Student: How does a binder grip a patch of mostly loop, where charged side chains sit beside leucine, valine and prolines?

Tutor: It has to satisfy charges and exposed backbone while covering the nonpolar spots. Here the target is an arsenical resistance operon repressor domain protein from Lactobacillaceae, and the binder is a nanobody. All structures and binding outcomes are computed, not measured.

Student: These are the sequences, each numbered sequentially rather than by an antibody scheme.

Target: MEQDNDQIIKLAKILADPLRFQALNLIKLGRDETCETPVNPDHPTSLCPTDLSHKMGINKTKLDYHLKVMVDNQIIHKYVHGIHTYYAPNLEGLKPLETWILNYK

Starting binder: QVQLQESGGGLVQAGGSLRLSCKASGITSSILRTTWYRQAPGKERELVALIIGSSVTITVDSVKGRFTISRDNVQNTVYLEMNNLKPEDTAVYYCNALSRRSGLEYWGQGTQVTVSS

Each step alters the parent sequence, the best binder so far. I'm tempted to drop asparagine in place of Leu32 with valine in place of Gly103. Would I miss a better binder?

Tutor: No, predicted binding declines. The binder's Leu32, in CDR1, lies against target Leu29 and Asp32, while Gly103, in CDR3, grazes Leu29. The variant has no reliable pose, perhaps because asparagine covers Leu29 poorly or valine crowds it.

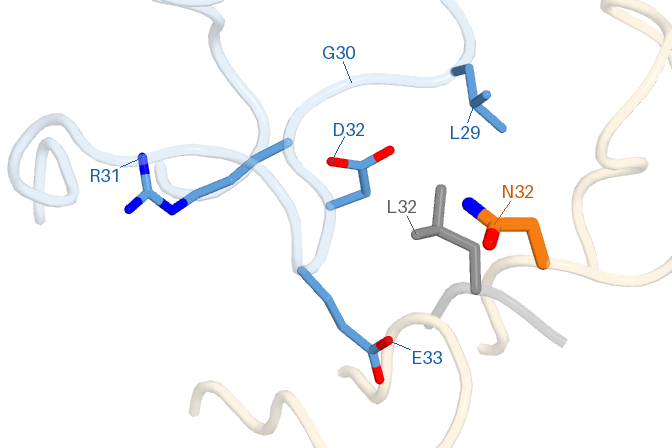
Asparagine (orange) in place of Leu32 (gray), with target residues Leu29 through Glu33 in blue. Each close-up shows one of several predicted models, with close polar atoms joined by dashes; the description keeps to bonds found in a majority of the models.

Student: With arginine in place of Ser99 and threonine in place of Arg100, would binding stay the same?

Tutor: No, it is predicted to fall sharply. In CDR3, Ser99 only brushes target Leu29, but Arg100 forms salt bridges with target Asp32 and Glu33. No dependable pose emerges, which suggests that an arginine one position over cannot stand in.

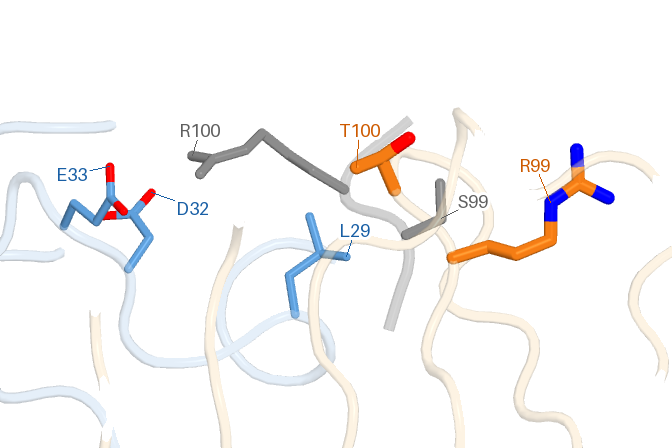
Arginine in place of Ser99 and threonine in place of Arg100, with target Leu29, Asp32 and Glu33.

Student: True or false: arginine in place of Ile52 with tyrosine in place of Arg100 weakens binding.

Tutor: True, predicted binding is far weaker. Ile52, in CDR2, rests on target Arg31 and Asp32. The new placement is uncertain, but tyrosine cannot keep Arg100's salt bridges, and Arg52 might repel target Arg31.

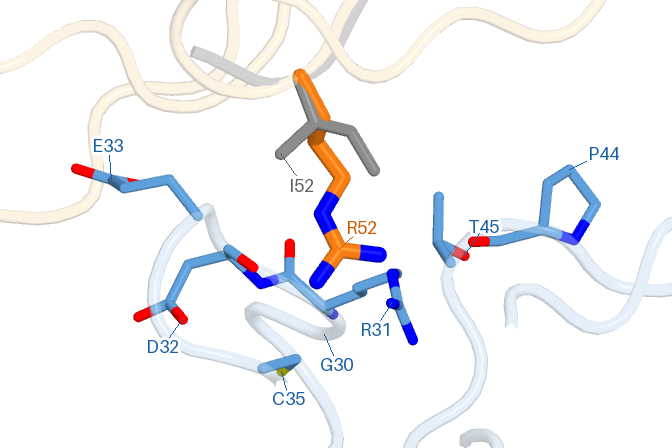
Arginine in place of Ile52, overlaid on the parent's pose, near target Arg31, Asp32 and Glu33.

Student: Would I lose a better binder by skipping arginine in place of Leu32 with glycine in place of Ser99?

Tutor: No, expected binding drops, and the pose is unresolved. Arginine might seem suited to target Asp32, but Leu32 also covers target Leu29. Glycine may loosen CDR3 too.

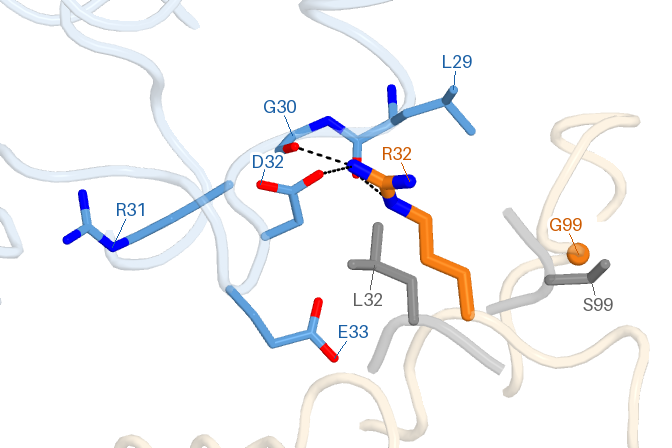
Arginine in place of Leu32 and glycine in place of Ser99, with target Leu29 through Glu33.

Student: If asparagine in place of Leu32 and lysine in place of Leu98 were the only differences, would binding hold?

Tutor: No, modelled binding falls steeply, without a convincing pose. Both leucines, including Leu98 in CDR3, touch target Leu29. Making them polar probably strips away its nonpolar cover.

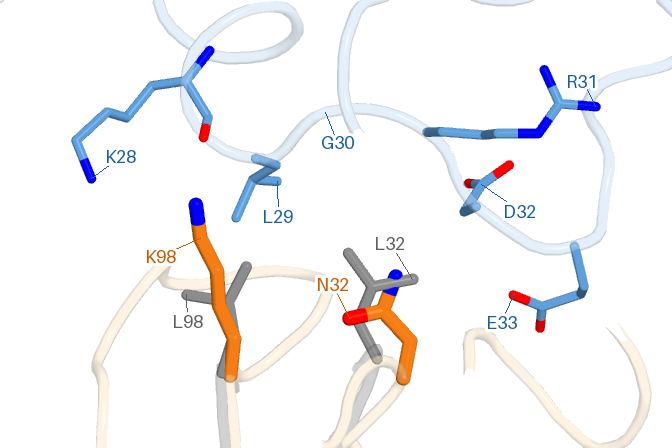
Asparagine in place of Leu32 and lysine in place of Leu98, overlaid on the parent's pose, with target Lys28 through Glu33.

Student: True or false: phenylalanine in place of Ile58 with isoleucine in place of Leu98 weakens binding.

Tutor: False, predicted binding improves, and both replacements enter the parent sequence. In CDR2, Ile58 touches target Val39 and Pro44; phenylalanine also reaches Pro41, plausibly because aromatic rings sit well against prolines. Ile98 stays on target Leu29. Elsewhere, binder Arg33 gains a hydrogen bond to the target's Arg31 backbone, and Ile52 reaches target Glu33. Neither replacement can claim the gain alone.

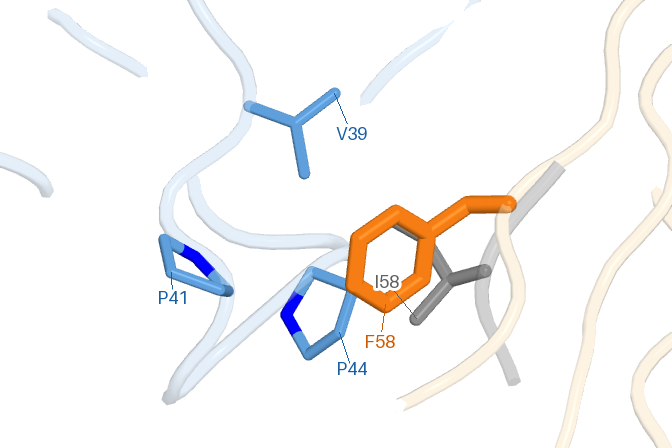
Phenylalanine in place of Ile58, with target Val39, Pro41 and Pro44.

Student: Would discarding leucine in place of Phe58 with valine in place of Ser99 cost me a better binder?

Tutor: No, computed binding is much worse, with no settled pose. Leucine may cover target Val39, Pro41 and Pro44 less fully than the ring. Ser99 hardly touches the target, but valine could distort its loop.

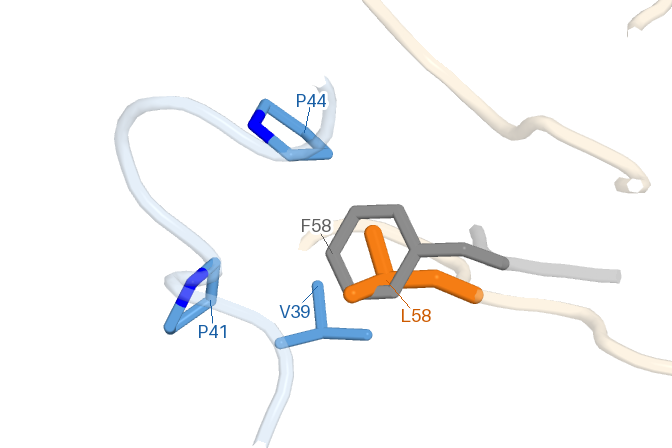
Leucine in place of Phe58, with target Val39, Pro41 and Pro44.

Student: Is binding unchanged with isoleucine in place of Arg33 and methionine in place of Ile98?

Tutor: No, a large decrease is predicted. The binder's Arg33, in CDR1, hydrogen-bonds to the backbone of target Leu29 and Arg31 and leans on Thr45. Isoleucine's side chain cannot make those bonds. With the pose in doubt, I can't tell whether methionine keeps Ile98's contact with Leu29.

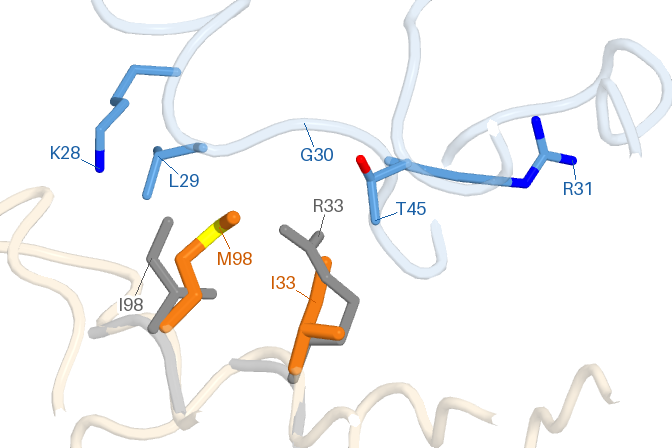
Isoleucine in place of Arg33 and methionine in place of Ile98, overlaid on the parent's pose, with target Leu29, Arg31 and Thr45.

Student: True or false: lysines in place of Arg33 and Ser99 weaken binding.

Tutor: True, and greatly, in a prediction that yields no firm pose. Lysine keeps the charge but lacks arginine's broad, flat hydrogen-bonding tip, which may be needed to span two target backbone sites. Lys99, replacing a marginal contact, could share the blame.

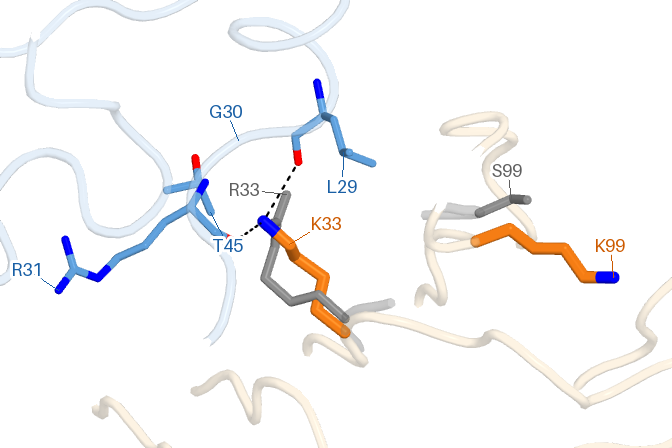
Lysines in place of Arg33 and Ser99, with target Leu29, Gly30, Arg31 and Thr45.

Student: I might drop phenylalanine in place of Arg100 with glycine in place of Glu105. Would I miss an improvement?

Tutor: No, predicted binding declines severely. In this parent, Arg100 pairs with target Glu33, and Glu105, in CDR3, with target Lys28. Removing both salt bridges probably explains why no trustworthy pose remains.

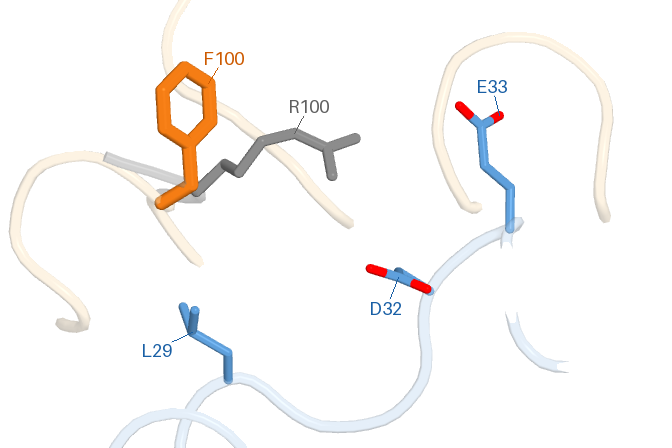
Phenylalanine in place of Arg100, with target Leu29, Asp32 and Glu33.

Student: Would binding stay level with aspartate in place of Ile52 and tyrosine in place of Phe58?

Tutor: No, it is expected to drop a long way. Ile52 lies along target Arg31, Asp32 and Glu33, whereas aspartate brings a negative charge close to Glu33, a likely repulsion. Tyr58 keeps both target prolines and hydrogen-bonds to the Pro41 backbone, but loses Val39.

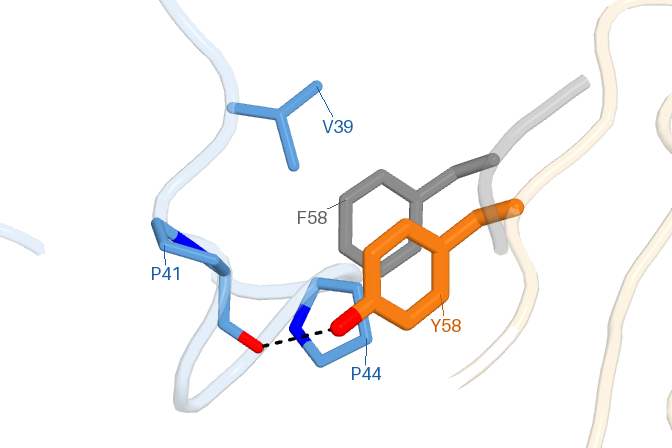
Tyrosine in place of Phe58, with target Val39, Pro41 and Pro44.

Student: True or false: tyrosine in place of Phe58 with threonine in place of Ser99 weakens binding.

Tutor: True, the prediction is worse. Tyrosine touches target Val39, Pro41 and Pro44 as phenylalanine does, and threonine skims Leu29 as serine does, so the contacts don't explain it. The milder loss does suggest that Asp52 contributes to the previous one.

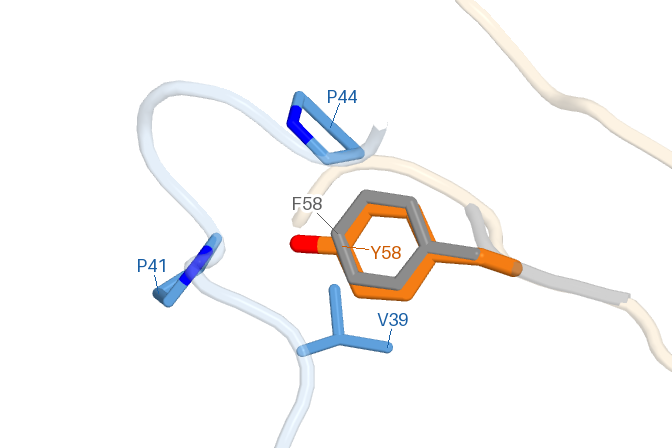
Tyrosine in place of Phe58, beside target Val39, Pro41 and Pro44.

Student: Would omitting isoleucine in place of Leu32 with lysine in place of Arg33 mean missing a better binder?

Tutor: No, modelled binding is far poorer and the pose unclear. Lysine again may fail to reproduce Arg33's backbone bonds, while isoleucine's different branching could upset Leu32's fit against target Leu29 and Asp32.

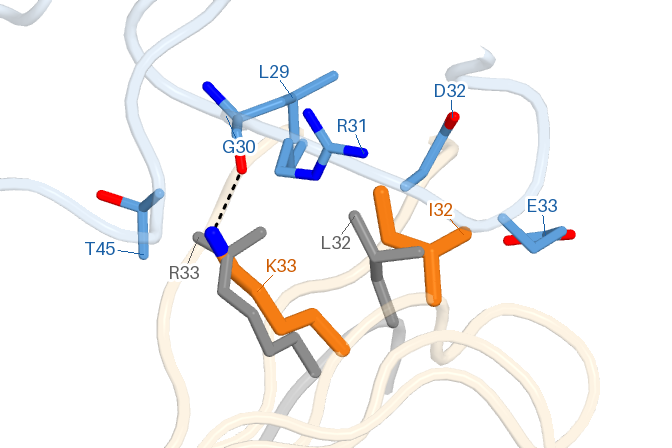
Isoleucine in place of Leu32 and lysine in place of Arg33, with target Leu29 through Glu33 and Thr45.

Student: Would valine in place of Arg33 and asparagine in place of Arg100 leave binding the same?

Tutor: No, predicted binding falls heavily, with no credible pose. Valine presumably forfeits the hydrogen bonds to the target backbone, and neutral asparagine the salt bridge to target Glu33.

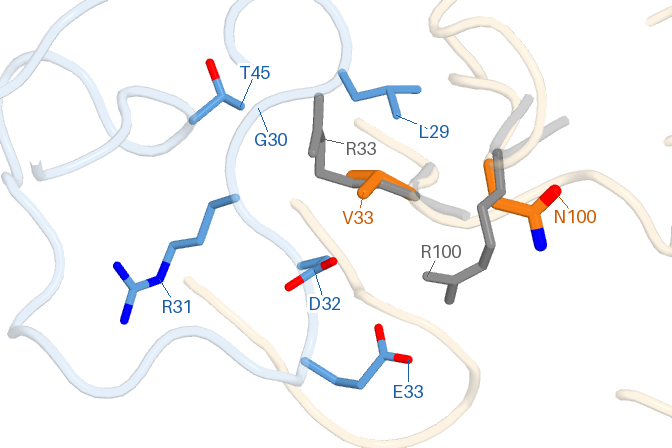
Valine in place of Arg33 and asparagine in place of Arg100, overlaid on the parent's pose, with target Leu29 through Glu33 and Thr45.

Student: True or false: tyrosine in place of Arg33 with isoleucine in place of Phe58 weakens binding.

Tutor: True, computed binding is much weaker and the placement doubtful. One hydroxyl is unlikely to replace Arg33's backbone bonds, and isoleucine at 58 falls short of target Pro41 in the starting design.

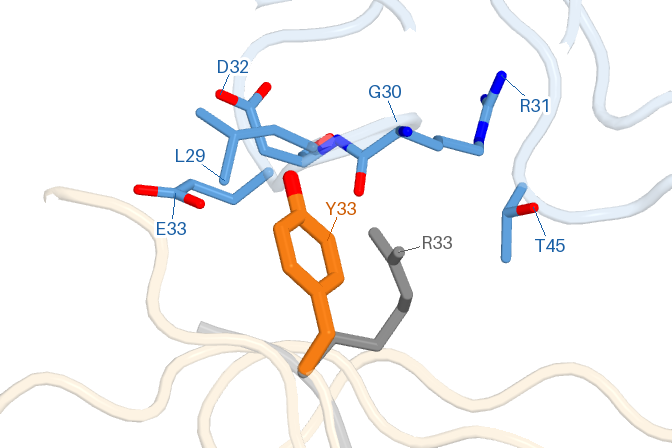
Tyrosine in place of Arg33, overlaid on the parent's pose, with target Leu29, Arg31 and Thr45.

Student: I'm tempted to drop methionine in place of Leu50 with tyrosine in place of Ile52. Would I miss a better binder?

Tutor: Yes, predicted binding improves, so both join the parent sequence. Met50, in CDR2, keeps leucine's contact with target Pro44. Tyr52 still covers target Arg31, Asp32 and Glu33, and adds a hydrogen bond to Arg31. A neutral, polar ring plausibly suits these mixed charges, though methionine may contribute.

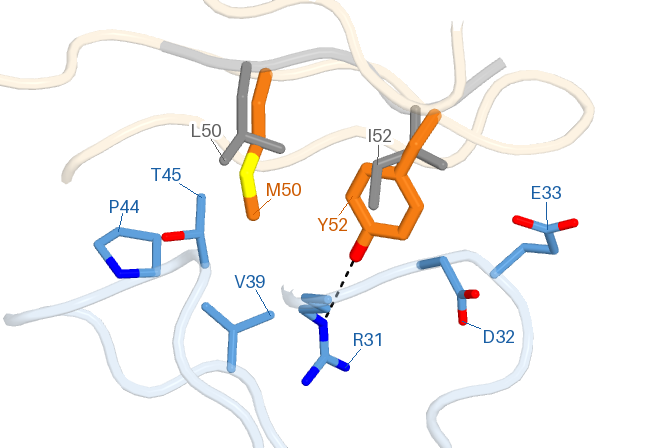
Methionine in place of Leu50 and tyrosine in place of Ile52, with target Arg31, Asp32, Glu33 and Pro44.

Student: With leucine in place of Val56 and aspartate in place of Ser99, would binding remain the same?

Tutor: No, it is predicted to increase, and both carry forward. Val56, in CDR2, has no consistent target contact, but the longer leucine reaches target Glu33, perhaps against the carbon part of its side chain. Asp99 just grazes target Leu29, like serine, so contacts don't reveal its role.

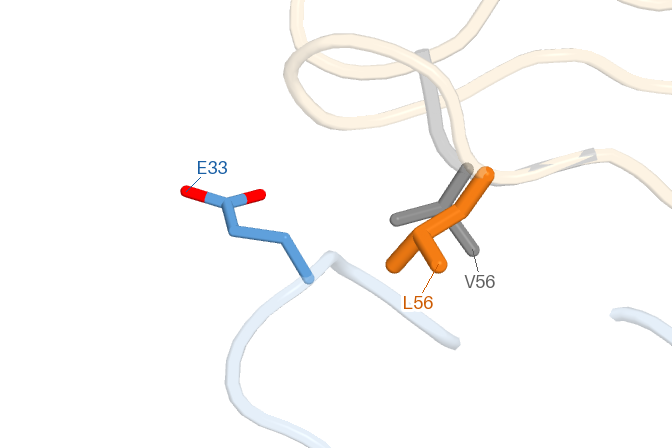
Leucine in place of Val56, with target Glu33.

Student: True or false: tyrosine in place of Arg33 with methionine in place of Arg100 weakens binding.

Tutor: True, expected binding is far lower, with no stable placement. This parent's Arg100 pairs with both target Asp32 and Glu33, and Arg33 still holds the target backbone. The improved CDR2 apparently cannot compensate for losing both.

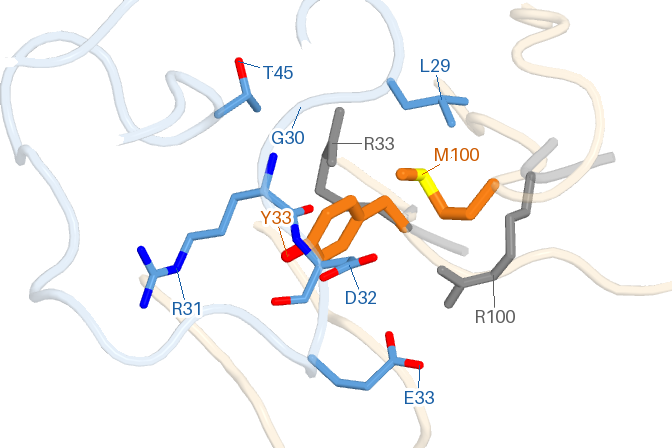
Tyrosine in place of Arg33 and methionine in place of Arg100, overlaid on the parent's pose, with target Leu29 through Glu33 and Thr45.

Student: Would dropping histidine in place of Leu32 with tryptophan in place of Gly103 lose me a better binder?

Tutor: No, predicted binding declines. His32 trades leucine's contact with target Asp32 for packing and a backbone hydrogen bond at Leu29. Trp103 touches target Asn25 and Leu29, and binder Glu105 regains its salt bridge to target Lys28, but Gly103's backbone hydrogen bond to Lys28 disappears. The lost contacts may outweigh the new ones.

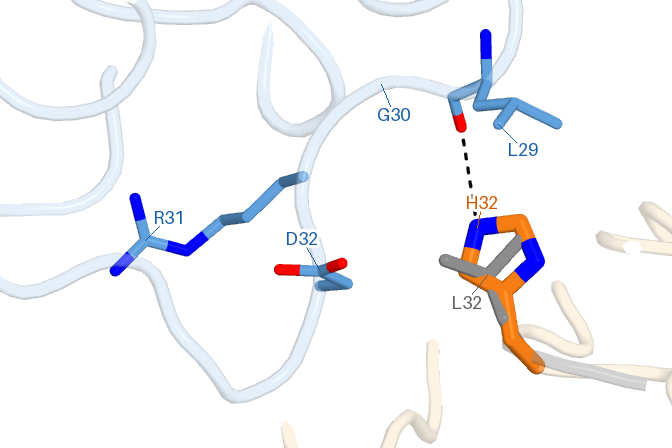
Histidine in place of Leu32, with target Leu29 through Asp32.

Student: Which design comes out best?

Tutor: The parent sequence carrying Met50, Tyr52, Leu56, Phe58, Ile98 and Asp99. It has a confidently modelled interface and is predicted to bind far better than the start.

Final binder: QVQLQESGGGLVQAGGSLRLSCKASGITSSILRTTWYRQAPGKERELVAMIYGSSLTFTVDSVKGRFTISRDNVQNTVYLEMNNLKPEDTAVYYCNAIDRRSGLEYWGQGTQVTVSS

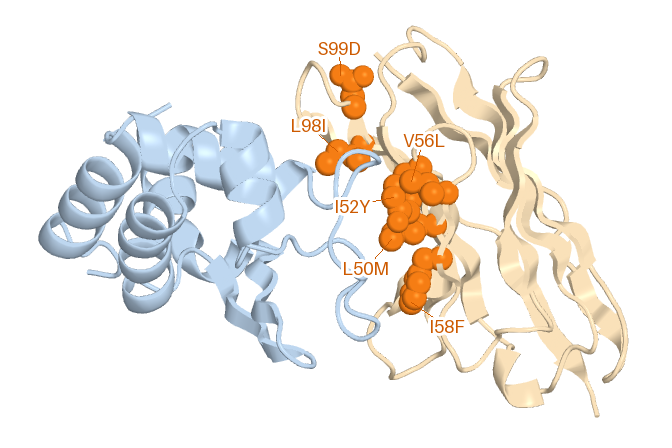
The final complex, with the target pale blue, the binder pale orange and side chains that differ from the start as orange spheres.

Student: So what does this target want?

Tutor: The predictions favor two binder arginines: Arg33 for the backbone of target Leu29 and Arg31, and Arg100 for target Asp32 and Glu33. They favor tyrosine at 52 and leucine at 56 along the target's charged loop, and phenylalanine at 58 across target Val39 and the prolines, with Met50 and framework Leu47 on Pro44. Ile98 covers target Leu29, Leu32 meets target Asp32, and Gly103's backbone bonds to target Lys28.

They disfavor replacing either arginine, even Arg33 with lysine, as well as charge at 52, lysine at 98, and giving up Leu32, Phe58 or Gly103. Since every replacement comes paired with another, these preferences remain inferences.